# Minibinder design against a Lachnospiraceae cyclophilin-like domain-containing protein

Target sequence: MITVIGCCITTLVSATGCNDDFKITNKSIEIKETYNDKEENAVNTIKVIVGDKTFNATLYDNETTKEFIDMLPITINMEELNNNEKYYYLENSIKTNSYCPKNIEAGDIMLYGSNCLVIFYESFSTSYSYTPIGKIDNPSELSEALGAGDVEVIFEK

Starting binder: QSEEELRQEVEIALAEMDLEPELAEPRAELARAYQEGGSGSEALYQPLNRYRMIMKNLLRRRQ

All structures and changes in binding described here were computed, not measured.

## E22Q/E25D/M53G

Predicted binding after E22Q/E25D/M53G was far worse than that of the starting binder, the first incumbent, and no reliable pose emerged. Binder M53, on helix 3, had rested against target L81, Y87, Y89 and Y112. Glycine removes that hydrophobic side chain and destabilizes helices, making it the likeliest cause. However, binder E25 had also packed against target G17 and Y128, and E22 had grazed Y112.

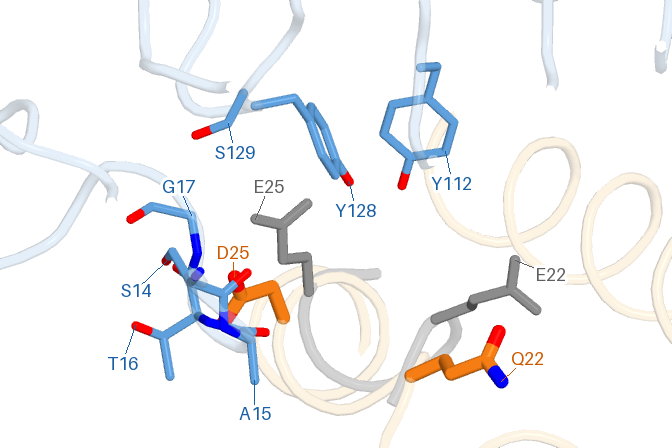
E25D and E22Q overlaid near target G17, Y112 and Y128, with old side chains gray, new ones orange and target residues blue. Here and below, any dashes link polar atoms that lie close in one sampled model; some don't hold up in repeat predictions, and the text doesn't count them.

## P26V/R61K

The P26V/R61K variant was predicted to be a much weaker binder than the incumbent and could not be placed confidently. Binder P26, in helix 2, had only brushed target Y112 and Y128, and R61 had no stable contact, so the contacts did not explain the loss.

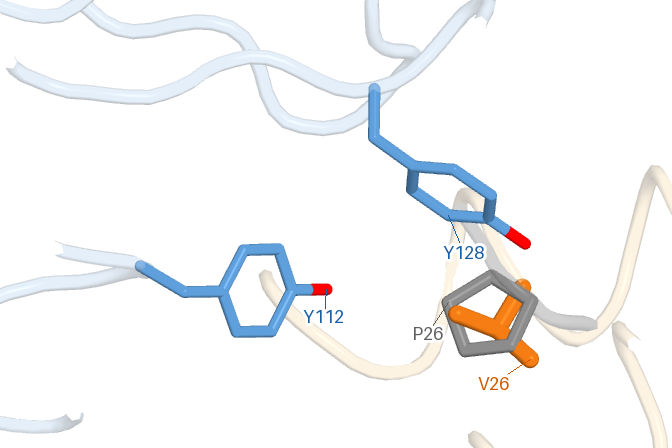
P26V overlaid near target Y112 and Y128.

## A33I

A33I was classed as affinity-enhancing in the prediction and became the incumbent. Neither side chain at this helix 2 position made steady contact with the target. The pose shifted, however, and binder E25 gained hydrogen bonds to target S129, including its backbone. The benefit was probably indirect, with the bulkier isoleucine changing how the binder sat.

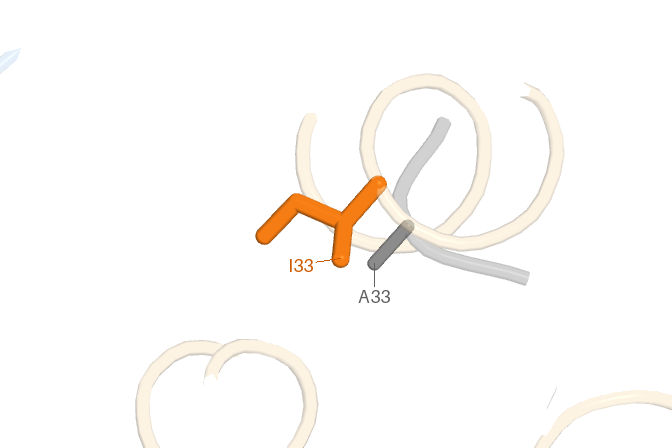
A33I, with no target residue close enough to draw.

## E22Y

The E22Y variant showed sharply reduced predicted binding, with no dependable pose. This binder loop position had no lasting target contact in the incumbent. Replacing a charge with an aromatic ring may have disturbed the loop, but the contacts offered no explanation.

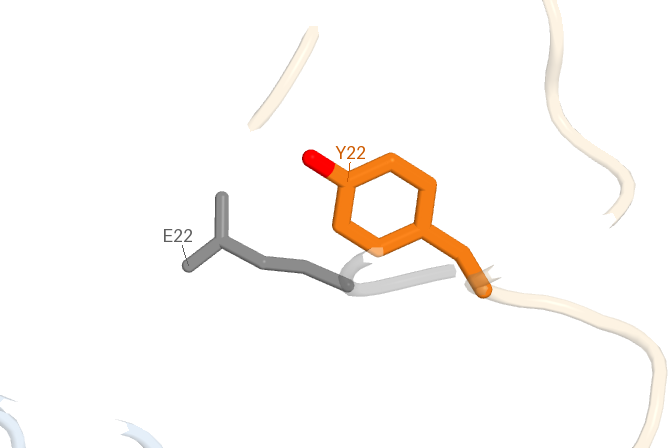
E22Y overlaid, with no target residue close enough to draw.

## E25I/E29L

Modelled binding after E25I/E29L was far worse than the incumbent's, and the pose became uncertain. Binder E25 had hydrogen-bonded to target Y112 and S129, and E29 to Y128, while both packed against Y128. Aliphatic side chains cannot form such bonds, which may explain the loss, though neither substitution was tested alone.

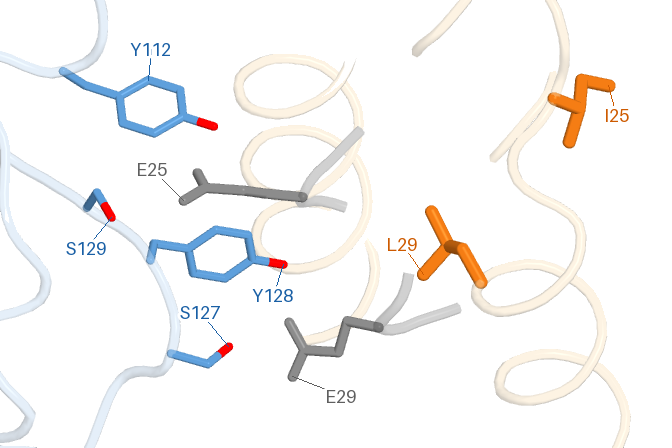
E25I/E29L overlaid near target Y112, S127, Y128 and S129.

## E29K/P47A/Y51S

The E29K/P47A/Y51S variant was a stronger predicted binder and replaced the incumbent. Binder K29 still packed against target Y128 but traded the glutamate's hydrogen bond to that residue for one to the S127 backbone. In a shifted pose, binder I33 reached target Y128 and R50 reached L81, while E25 lost its hold on Y128 and S129.

Binder position 47 skimmed target Y128 before and after, and position 51 made no stable contact. Removing a proline may have steadied helix 3, but the credit could not be divided.

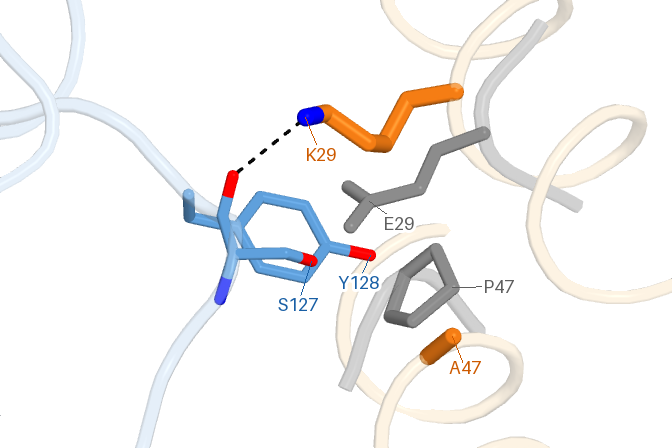
E29K and P47A near target S127 and Y128, with the old binder laid onto the new pose.

## E25I/L58K/R61N

E25I/L58K/R61N was predicted to be strongly affinity-reducing, and the pose moved. Binder R61 had hydrogen-bonded to the target L90 backbone, a contact the shorter asparagine did not keep. Positions 25 and 58 had no steady contacts either way, although a charge replacing L58 could have disturbed the binder's own packing.

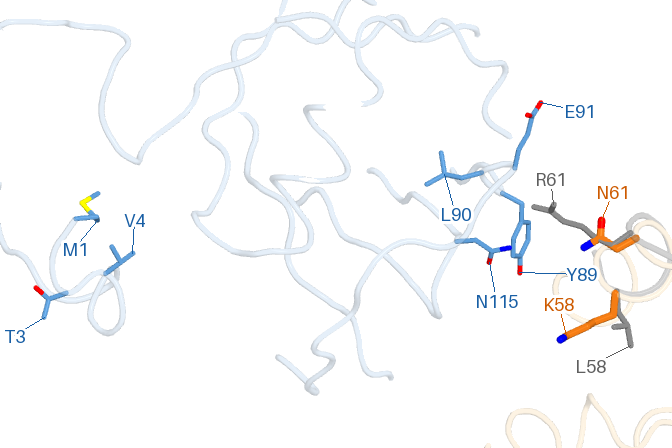
R61N and L58K near target Y89, L90, E91 and N115.

## N49W/I54V

The N49W/I54V variant showed improved predicted binding and became the incumbent. Binder N49 had hydrogen-bonded to target N82, whereas tryptophan only grazed L81 and N82. Binder I54 had packed against target Y112, whereas valine lightly touched Y89 and Y112. Meanwhile, binder M53 extended its packing to target C116. The pair may have let the methionine settle better into its largely hydrophobic site.

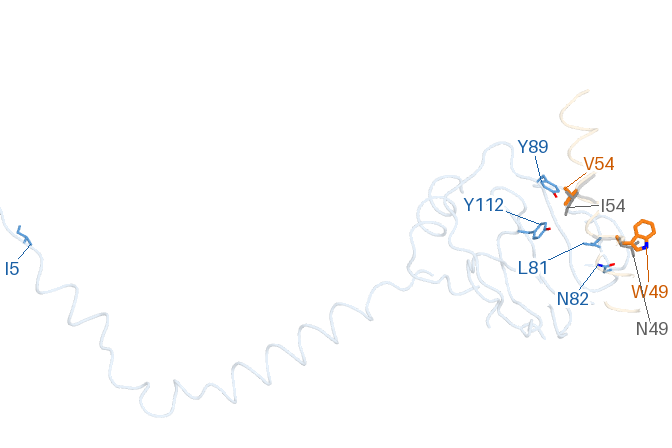
N49W/I54V near target L81, N82, Y89 and Y112.

## K29Q/Q46L/A47Y

Computed binding after K29Q/Q46L/A47Y was far worse than the incumbent's, with no trustworthy pose. Binder K29 had engaged target S127 and Y128, Q46 had packed against N82 with a backbone hydrogen bond, and A47 now sat against Y128. Tyrosine may have crowded the alanine's space, and leucine is a poor match for polar N82, but their effects were not separated.

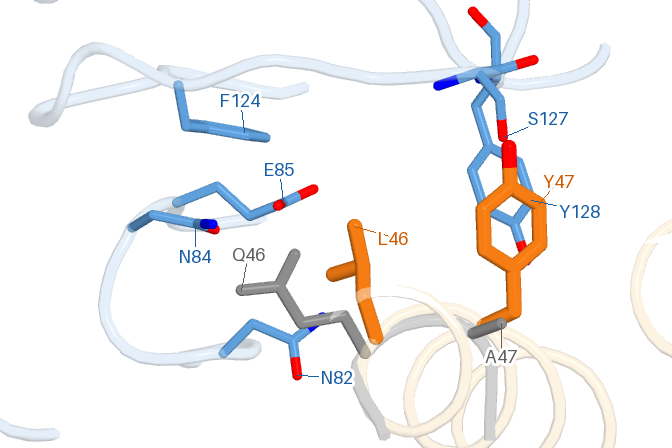
Q46L and A47Y overlaid near target N82, S127 and Y128.

## R50S

The R50S variant was predicted to be a far weaker binder and lacked a confident pose. Binder R50 had formed a salt bridge with target E85, hydrogen-bonded to Y130 and packed against L81, Y112 and Y128. Serine has neither the reach nor the charge for this, so the lone substitution pointed to R50 as an anchor.

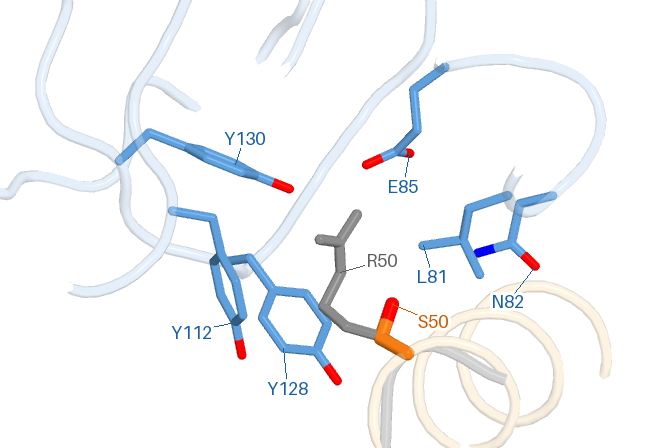
R50S overlaid near target L81, E85, Y112, Y128 and Y130.

## K56R/R60Q/R61L

K56R/R60Q/R61L was computed to be strongly affinity-reducing, and the pose shifted. Binder K56 and R60 had both formed salt bridges with target E79. R56 kept its bridge, but neutral Q60 did not, and L61 lost the arginine's glancing contacts with target L90, E91 and N115. Less positive charge facing this acidic region was a plausible cause.

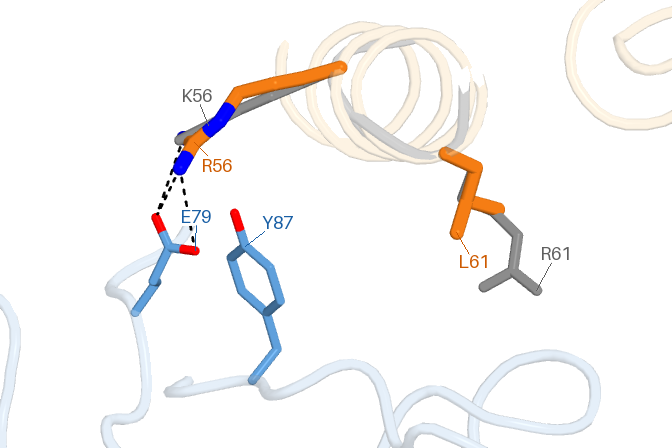
K56R and R61L, with target E79 and Y87 drawn and the old binder laid onto the new pose.

## S2T/P26T

The S2T/P26T variant showed essentially unchanged predicted binding, and the incumbent stayed. Neither binder position held a steady target contact before or after. Proline was therefore dispensable at position 26 in this background.

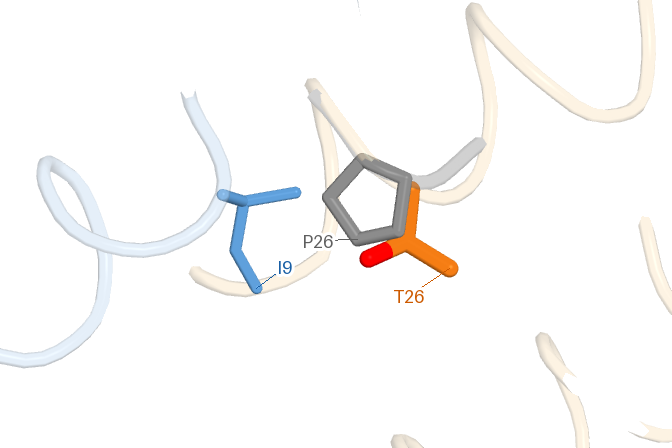
P26T near target I9, with the old binder laid onto the new pose.

## Q46T/K56A

Expected binding after Q46T/K56A was far worse than the incumbent's, and no reliable pose remained. Alanine cannot form binder K56's salt bridge with target E79. Threonine, short and β-branched, may also have upset the helix where Q46 met target N82. Either could account for the result.

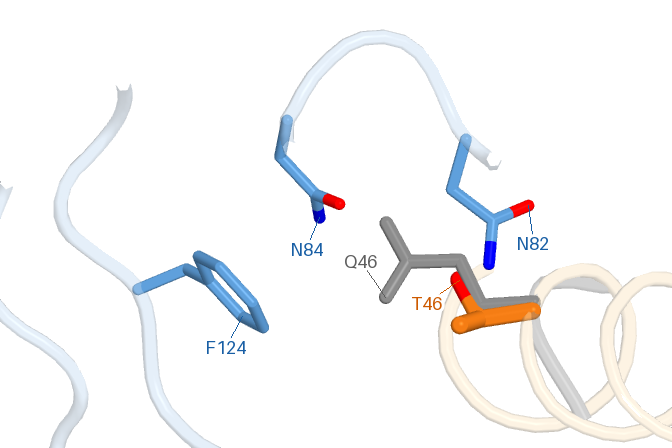
Q46T overlaid near target N82, N84 and F124.

## Q46E/A47V/R60E

The Q46E/A47V/R60E variant was modelled as a much weaker binder, without a confident placement. R60E turned a salt-bridge partner of target E79 into a like charge, probably causing repulsion. Q46E added charge beside target N82, and A47V added bulk against Y128, so the cause remained uncertain.

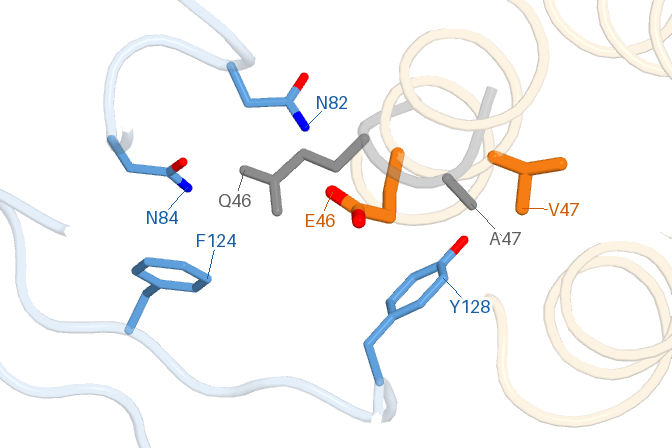
Q46E and A47V overlaid near target N82, N84, F124 and Y128.

## K29Y/R61E

K29Y/R61E was classed as strongly affinity-reducing in the prediction. Binder Y29 packed against target Y128 and hydrogen-bonded to S127, though no longer to its backbone, while E61 gained a hydrogen bond to N115. Elsewhere, binder I33 lost target Y128 and R60 lost its salt bridge to E79. The new bonds apparently did not compensate.

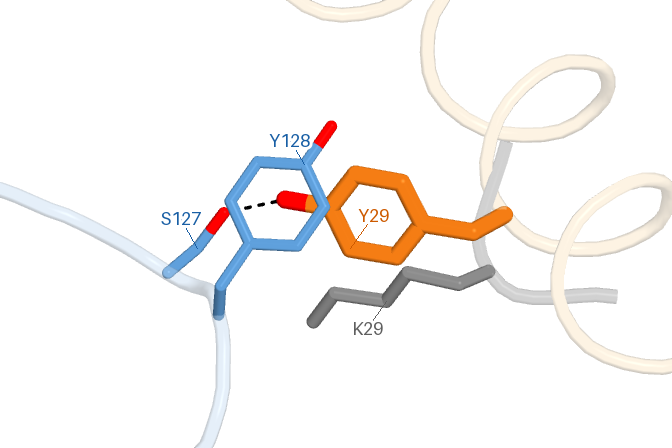
K29Y near target S127 and Y128.

## K29E/N57R

The K29E/N57R variant showed greatly reduced predicted binding and no dependable pose. Glutamate cannot donate the hydrogen bond that binder K29 probably gave to the target S127 backbone, and arginine may have been too large where N57 packed against target Y89. Earlier incumbents had accommodated E29, so the reversion alone was not necessarily responsible.

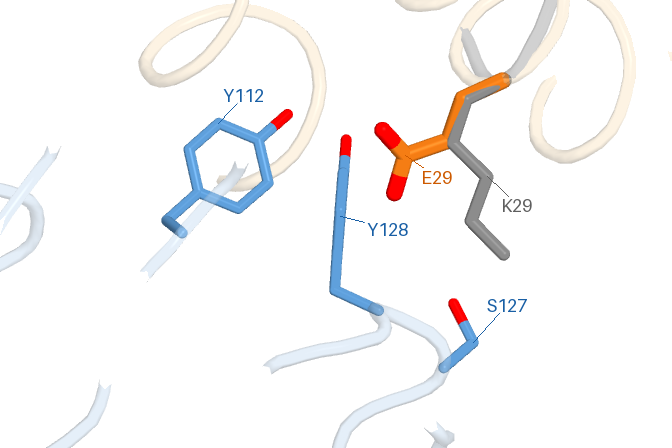
K29E overlaid near target Y112, S127 and Y128.

## The final design and what the target wants

The best design carried E29K/A33I/P47A/N49W/Y51S/I54V. It was predicted to bind far better than the start, with a confidently modelled interface.

Final sequence: QSEEELRQEVEIALAEMDLEPELAEPRAKLARIYQEGGSGSEALYQALWRSRMVMKNLLRRRQ

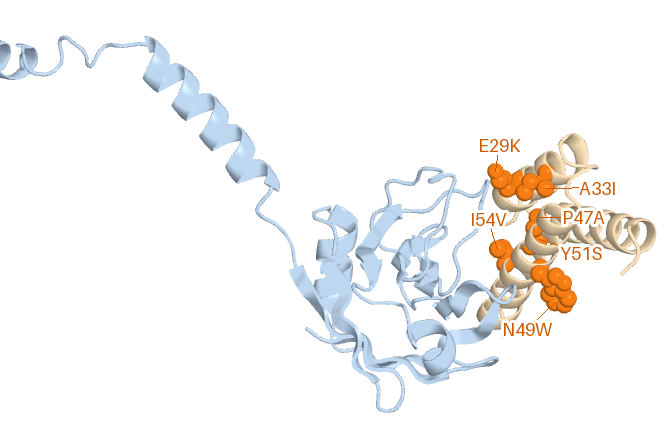
The final complex, with the target pale blue, the binder pale orange and side chains that differ from the start as orange spheres.

The predictions favored an interface centered on binder helix 3. They supported a long, positive R50 reaching target E85 and Y130, and a hydrophobic M53 against L81, Y87, Y89, Y112 and C116. Basic side chains at binder positions 56 and 60 suited target E79, while neutral, polar Q46 and N57 suited N82 and Y89. Target Y128 was best served by binder K29, I33 and a small A47, with the lysine also bonding to the S127 backbone.

The predictions argued against shortening binder R50 or M53, removing positive charge near target E79, enlarging A47, or replacing Q46. Every design that changed binder E22 or R61 also fared poorly, despite their sparse contacts. Only R50S and E22Y were isolated losses, so the other cautions rested on combined substitutions.